A helical binder meeting a protein's β-strands faces a chemical problem: it must cover greasy side chains while finding partners for the polar groups mixed in among them. Here the target is a bacterial repeat domain-containing protein from Methanobacterium, possibly just one domain of it, and the design is a 90-residue minibinder. All structures and binding changes below are computed, and none was measured in the lab.

Target: MTCQVRIHAGDNGSVSPQGEFEVEQSSHVYILAEPEPGYQVEMWYINGNQLYGGTKQFRVTAINNELEIRVTFSRTQ

Starting binder: QDEELSEEIRSKVQLAILLAVQLLVQAESPDAEEEQSEEILRIVEKIERQTKRAIRRVRGNRRLRRRLRRLLRRLRRLVRRVRRVVRRKQ

Co-folded model of the target and the binder:
């Protein structure tokens, strides 16, 4: 069984890995956000739902058929 | 109507469990510090409260309510695990 994972970043930063890929169910995907200078992580979203903010590192477990992960950035000041 | 509400609530409960699992994963991370873990606990406890309220809105479908209560018990177990993780870091 696999999970379709889609990962992308909003404006003013990037994320690694990025794009669409499949992983095995129950596996972990480790994700790193890289804000542009003057920006910080604002929020992490899973399937369009606000989850947790404030960290560049994000770990998810593949427990659905599809996971969409999005990270946003806001100015530090 | 009732079928649309029931599907909405079922989807919401399934989402709550997904989010709680991911929050537990974050809290268990060796990189998570005490303050971050405490925030995660507050969030997962809020999810639990919102889920309980949503399940109460289901009317006239005893089988669905029973199924949703089983999912709520699973969610409560996840919340307890997060709470345990947070206590270990204190």
């Amino acid at each position: 069984m696999t999970c379709q994972v889609r990962i992308h970043a909003g404006d003013n930063g990037s994320v690694s890995p990025q794009g669409e890929f499949e992983v095995e169910q129950s596996s972990h995907v480790y994700i790193l956000a890289e804000p542009e200078p003057g920006y910080q992580v604002e929020m992490w979203y899973i399937n369009g739902n606000q989850l947790y903010g404030g960290t560049k590192q994000f770990r998810v477990t593949a427990i659905n058929n599809e996971l969409e992960i999005r990270v946003t950035f806001s100015r530090t000041q | 109507q009732d079928e649309e509400l029931s599907e909405e609530i079922r989807s919401k409960v399934q989402l709550a469990i997904l989010l709680a699992v991911q929050l537990l994963v974050q809290a268990e991370s060796p990189d998570a510090e005490e303050e971050q873990s405490e925030e995660i606990l507050r969030i997962v406890e809020k999810i639990e409260r919102q889920t309980k309220r949503a399940i109460r809105r289901v009317r006239g479908n005893r089988r669905l309510r029973r199924r949703l209560r089983r999912l709520l018990r699973r969610l409560r177990r996840l919340v307890r695990r997060v709470r345990r993780v947070v206590r270990r870091k204190q």

The starting binder, our first running best, has no reliably predicted position on the target.

## Positions 26 and 39

Would p.Gln26Asp in the binder's first helix, with p.Glu39Val in its second, compromise its hold? Yes, the predicted hold weakens. Neither design docks convincingly, so contacts cannot say why, and the starting sequence stays.

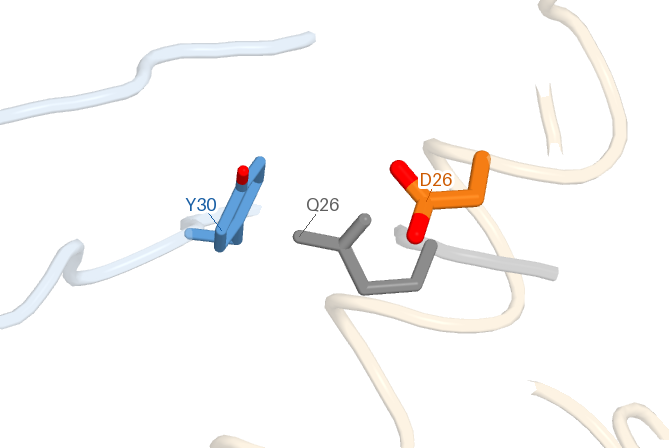
Position 26 with p.Gln26Asp near target Tyr30, with the old binder laid onto the new pose, the old side chain gray, the new one orange and the target blue. Dashes in these pictures mark polar contacts in a single prediction; some don't hold up in repeat predictions, and the text doesn't count them.

## Position 35

How does p.Glu35Tyr, in the loop between those helices, alter the interaction? The modelled interaction is diminished. An aromatic ring replaces a charge, but there is still no dependable pose to interpret, and the mutation is dropped.

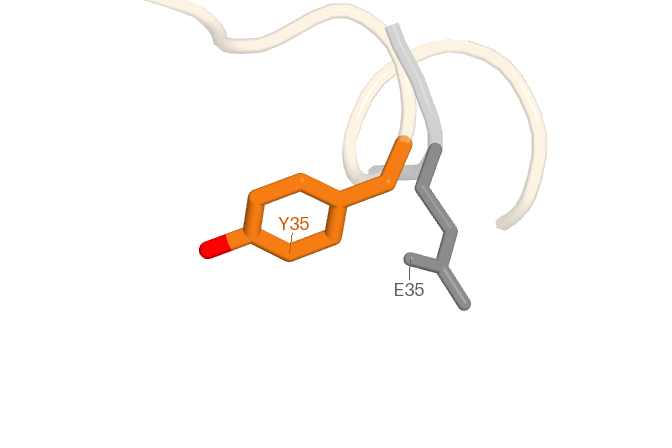
The p.Glu35Tyr mutation, old binder laid onto the new pose, with no target residue close enough to draw.

## Position 22

Does the p.Gln22Ser mutant bind more tightly or more loosely? More loosely, by prediction. Shortening this first-helix side chain leaves the docking unresolved, so no particular contact can be blamed. Gln22 stays.

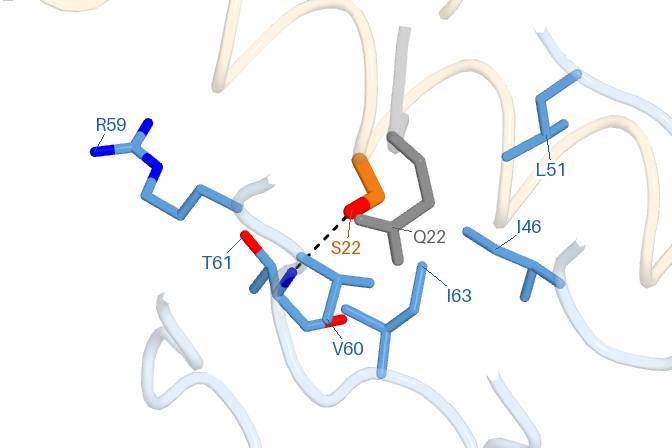
The p.Gln22Ser mutation beside target Ile46, Leu51, Val60 and Thr61.

## Position 40

Is p.Ile40Gln, in the second helix, likely to loosen the binder's grip? No, the computed grip tightens, and a credible pose appears. Gln40 rests against target Tyr52 and hydrogen-bonds to it. Isoleucine's side chain cannot make that bond, so the amide may help fix the binder in place. This mutant becomes the running best.

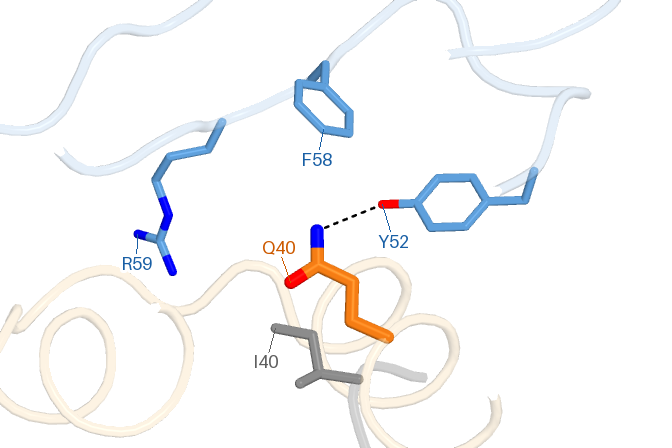
The p.Ile40Gln mutation near target Tyr52, Phe58 and Arg59, old binder laid onto the new pose.

## Positions 19 and 22

What do p.Leu19Ile and p.Gln22Leu do to the interaction? They sharply diminish it in the model, and the pose becomes unreliable. In the running best, Leu19 lies against target Leu51, while Gln22 touches target Thr61 and Ile63 and bonds to the Thr61 backbone. Leucine cannot supply that bond, and isoleucine's early branch suits a helix less well. Either could be responsible, and both are dropped.

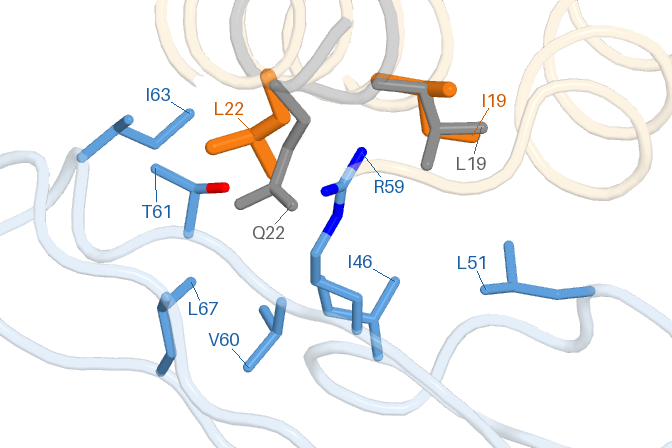
The p.Leu19Ile and p.Gln22Leu mutations near target Leu51, Thr61 and Ile63, mutant laid onto the earlier pose.

## Positions 36 and 47

Is binding tighter or looser with p.Gln36Met in the loop and p.Ile47Arg in the second helix? It is predicted to be far tighter, and both are kept. Gln36 had contacted target Phe58 and Arg59, bonding to the latter's backbone, whereas Met36 only grazes target Tyr52. Arg47 reaches the backbone of target Gln50 with a hydrogen bond, where Ile47 had no steady partner.

The whole binder also shifts. Its Leu19 takes over from Leu15 against target Asn49, Gln22 trades target Ile63 for Ile46 and Leu51, and Val25 leaves target Thr61. The benefit may come from this reseating, and neither mutation can claim it alone.

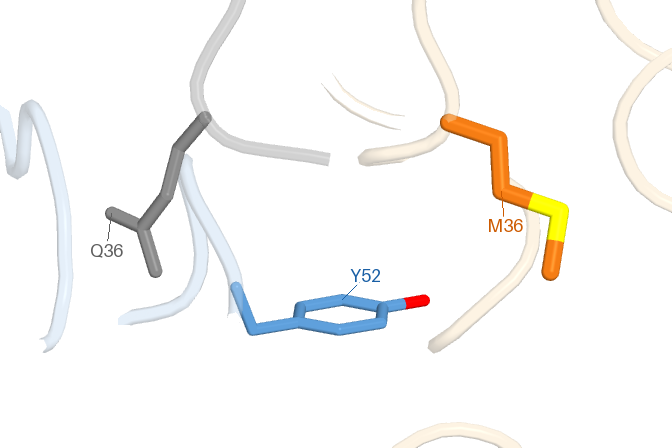
The p.Gln36Met mutation beside target Tyr52, old binder laid onto the new pose.

## Positions 22 and 35

Would p.Gln22Asn with p.Glu35Tyr compromise the hold? No, the hold is expected to tighten, and this mutant becomes the running best. The shorter Asn22 keeps the bond to the target's Thr61 backbone and the contacts with Ile46 and Val60, while exchanging Leu51 for Thr61. Tyr35 covers target Gly54 and Thr55, as glutamate did, perhaps more snugly with its flat ring. Their shares cannot be separated, and tyrosine alone was unfavorable before the binder had a settled pose.

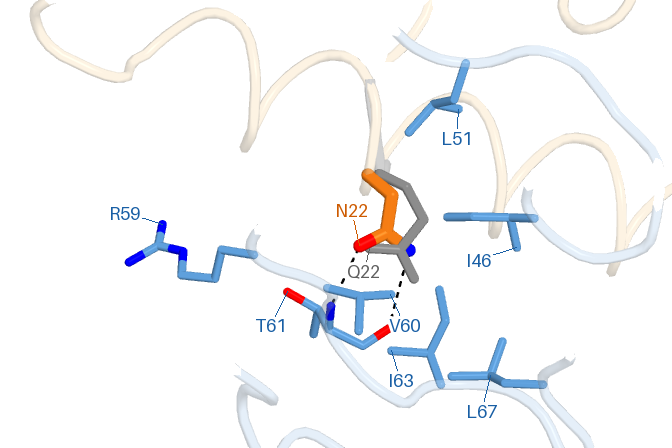
The p.Gln22Asn mutation among target Ile46, Leu51, Val60 and Thr61.

## Positions 14 and 26

How do p.Gln14Leu and p.Gln26Phe, both in the first helix, change the interaction? The computed interaction is greatly diminished, and both are discarded. Position 14 only skims target Asn64 either way. Gln26 sits against target Tyr52 and Phe58 and bonds to the backbone of Gln57 and Arg59. Phe26 adds contacts with target Trp44, Leu51 and Thr55, and binder Tyr35 picks up target Gly53, but those backbone bonds vanish. Extra packing may be poor payment for them.

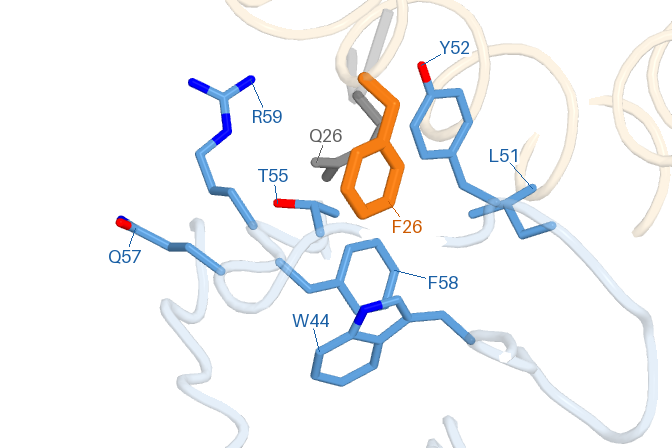
The p.Gln26Phe mutation among target Trp44, Tyr52, Gln57, Phe58 and Arg59.

## Positions 22 and 26

Does p.Asn22Gln with p.Gln26Phe bind more tightly or more loosely? More loosely, the model says, so neither is kept. Phe26 now touches only target Tyr52. Gln22 leaves the target's Thr61 backbone and bonds to Tyr52 and the Arg59 backbone, perhaps partly standing in for Gln26. Nearby, binder Leu18 moves from target Asn64 to Val60, while Val21 and Leu23 lose target Ile63 and Tyr52, respectively.

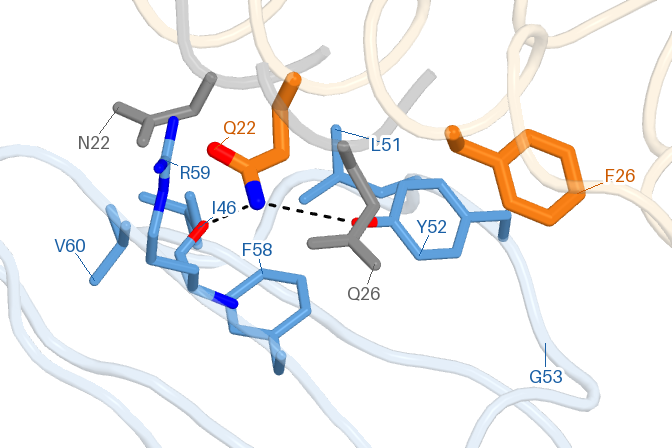
The p.Asn22Gln and p.Gln26Phe mutations near target Tyr52, Phe58 and Arg59.

## Positions 19 and 36

Are p.Leu19Glu and p.Met36Tyr likely to weaken the grip? Yes, severely in the prediction, which no longer places the binder with confidence. Leu19 had nestled against target Ile46, Asn49 and Leu51, while Met36 hardly met target Tyr52. Burying a carboxylate in that largely greasy patch is the likelier problem, though the tyrosine may contribute. Both are dropped.

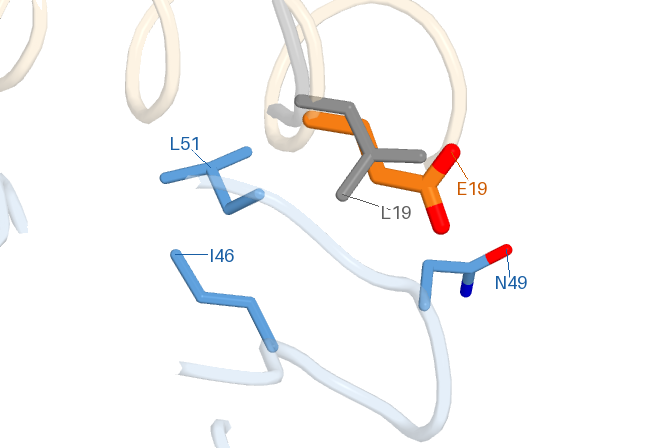
The p.Leu19Glu mutation beside target Ile46, Asn49 and Leu51, mutant laid onto the earlier pose.

## Position 39

How does p.Glu39Asp alter the interaction? It leaves the predicted strength about the same. Glu39 touches target Met43 and hydrogen-bonds to Gln50, while aspartate, one carbon shorter, has no lasting contact. Those interactions apparently add little. The running best keeps Glu39.

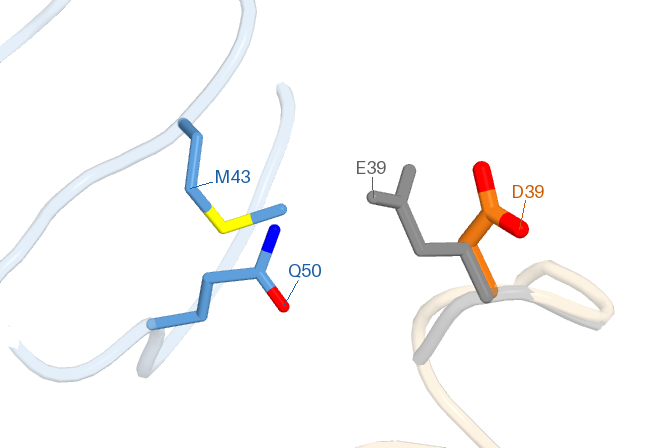
The p.Glu39Asp mutation near target Met43 and Gln50.

## Position 26

Is the p.Gln26Tyr mutant a tighter or looser binder? Far looser, as modelled. Tyr26 retains target Tyr52 and Phe58, adds Leu51 and Thr55, and still bonds to the Gln57 backbone, but loses the bond to the Arg59 backbone. This lone mutation echoes both phenylalanine mutants, suggesting that a slim amide, able to donate and accept hydrogen bonds, suits this strand better than a ring. Gln26 stays.

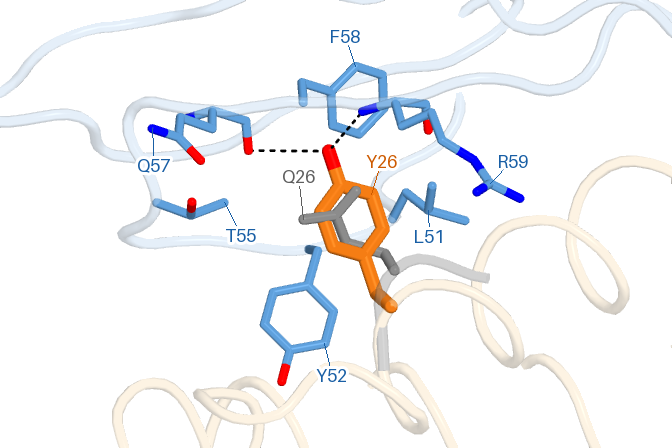
The p.Gln26Tyr mutation among target Tyr52, Gln57, Phe58 and Arg59.

## Positions 32 and 39

Would p.Ala32Lys in the loop, together with p.Glu39Met, compromise the hold? Yes, the expected hold is weaker, and neither goes forward. The backbone of Ala32 bonds to target Tyr52, which Lys32 merely brushes. Met39 keeps only faint contact with target Met43 and Gln50. Binder Ala27 and Tyr35 now meet Tyr52 while Leu23 leaves it, and Arg47 loses its bond to target Gln50. Since aspartate gave up position 39's contacts harmlessly, the disturbed loop is the stronger suspect.

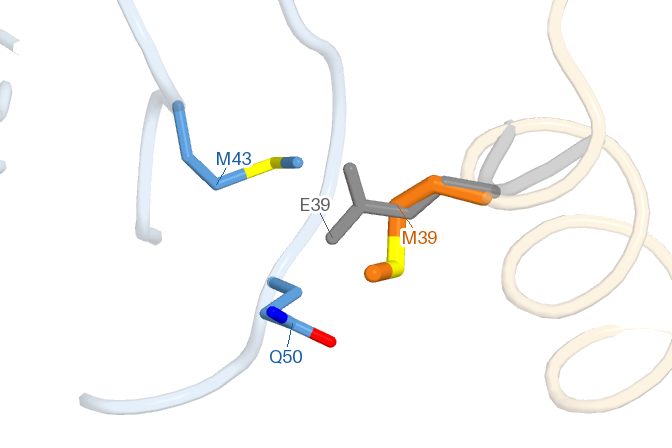
The p.Glu39Met mutation near target Met43 and Gln50.

## Positions 22 and 23

What happens to the interaction with p.Asn22Gln and p.Leu23Phe? It falls steeply in the prediction, and both are set aside. Gln22 preserves the bond to the target's Thr61 backbone, and Phe23 meets target Leu51 and Tyr52 just as leucine did. However, binder Leu19 loses target Ile46 and Leu51, and Ala32 loses its bond to Tyr52. The two larger side chains may prop the helix away from the surface.

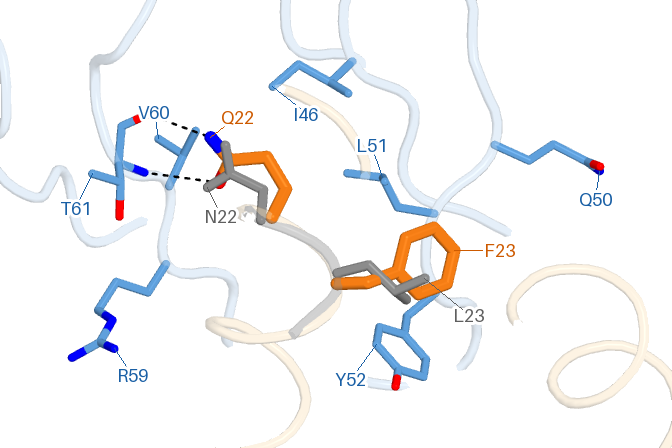
The p.Asn22Gln and p.Leu23Phe mutations near target Ile46, Leu51, Tyr52 and Thr61.

## Positions 25 and 32

Do p.Val25Ser in the first helix and p.Ala32Arg make binding tighter or looser? Looser, by computation, so the running best stands. Ser25 hydrogen-bonds to target Arg59, which valine simply leaned on, and binder Gln26 gains a bond to target Thr55. Arg32, like lysine before it, loses the backbone bond to target Tyr52. A long, positive side chain may unsettle this loop, although neither was tested alone.

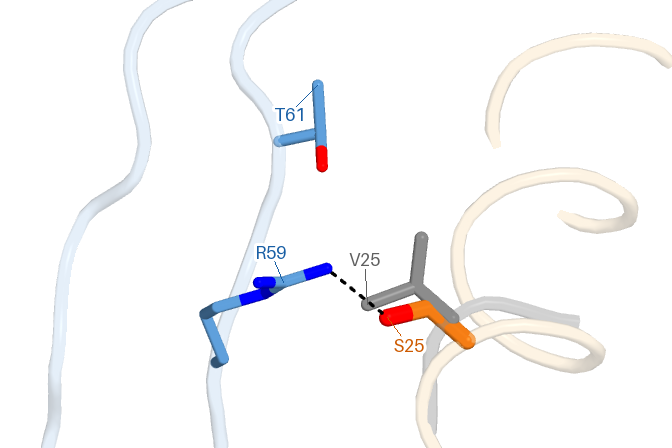
The p.Val25Ser mutation near target Arg59 and Thr61.

## Positions 21 and 25

Would p.Val21Leu with p.Val25Glu, both in the first helix, loosen the hold? Probably not, as the predicted hold is about the same. Leu21 adds target Thr61 to valine's contact with Ile63. Glu25 forms a salt bridge with target Arg59 and a hydrogen bond to Thr61, while binder Arg47 loses its bond to target Gln50. Gains and losses may cancel, or water may compete for the new polar pairs. Neither mutation is kept.

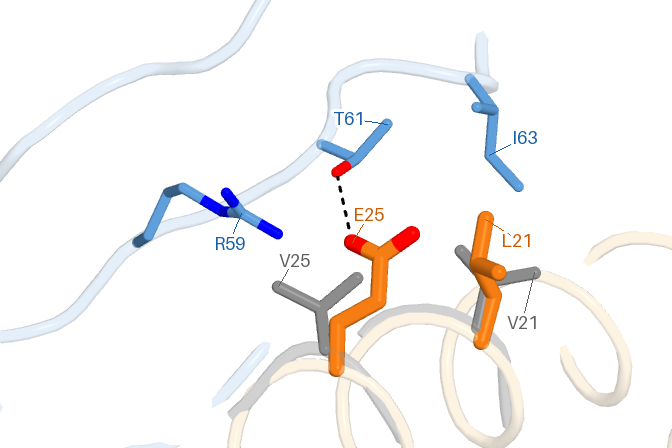
The p.Val21Leu and p.Val25Glu mutations near target Arg59, Thr61 and Ile63.

## What this target wants

The best design overall carries p.Gln22Asn, p.Glu35Tyr, p.Gln36Met, p.Ile40Gln and p.Ile47Arg. It has a confidently modelled interface and is predicted to bind far better than the start.

Final binder: QDEELSEEIRSKVQLAILLAVNLLVQAESPDAEEYMSEEQLRIVEKRERQTKRAIRRVRGNRRLRRRLRRLLRRLRRLVRRVRRVVRRKQ

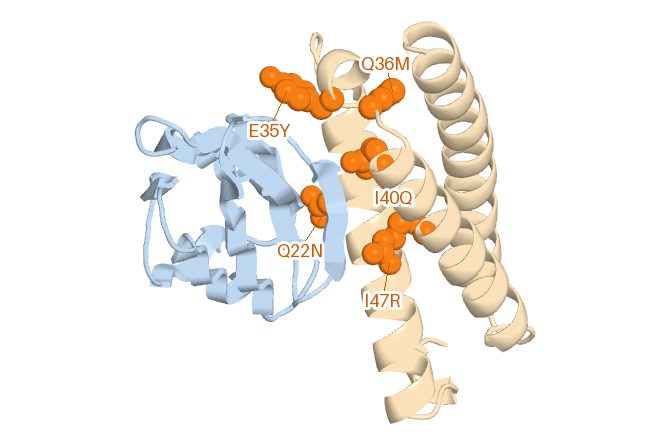
The final complex, target pale blue and binder pale orange, with side chains that differ from the start as orange spheres.

The predictions favor aliphatic side chains over the target's greasy patches. Binder Leu18 covers target Ile46, Ile63, Asn64 and Leu67, while Leu19 and Leu23 flank target Leu51. Binder Ile43 meets target Met43, Gln50 and Leu51, though neither it nor Leu18 was varied.

They also favor amides that reach the target's backbone: Asn22 to Thr61, Gln26 to Gln57 and Arg59, and Gln40 to Leu51 and Gly53. Single mutations support the choices at 26 and 40. In the binder's loop, small Ala32 bonds through its backbone to target Tyr52, and Tyr35 lies over target Gly54 and Thr55. Binder Arg47 bonds to the target's Gln50 backbone, though its individual worth is unclear. Positions 21, 25 and 39 appear to tolerate some change.

The predictions argue most clearly against aromatic rings at binder position 26. Paired mutations also caution against a charge or early branch at 19, leucine at 22, extra bulk at 22 and 23, and long, positive residues at 32. On this surface, they favor preserving well-placed backbone hydrogen bonds over simply adding contacts.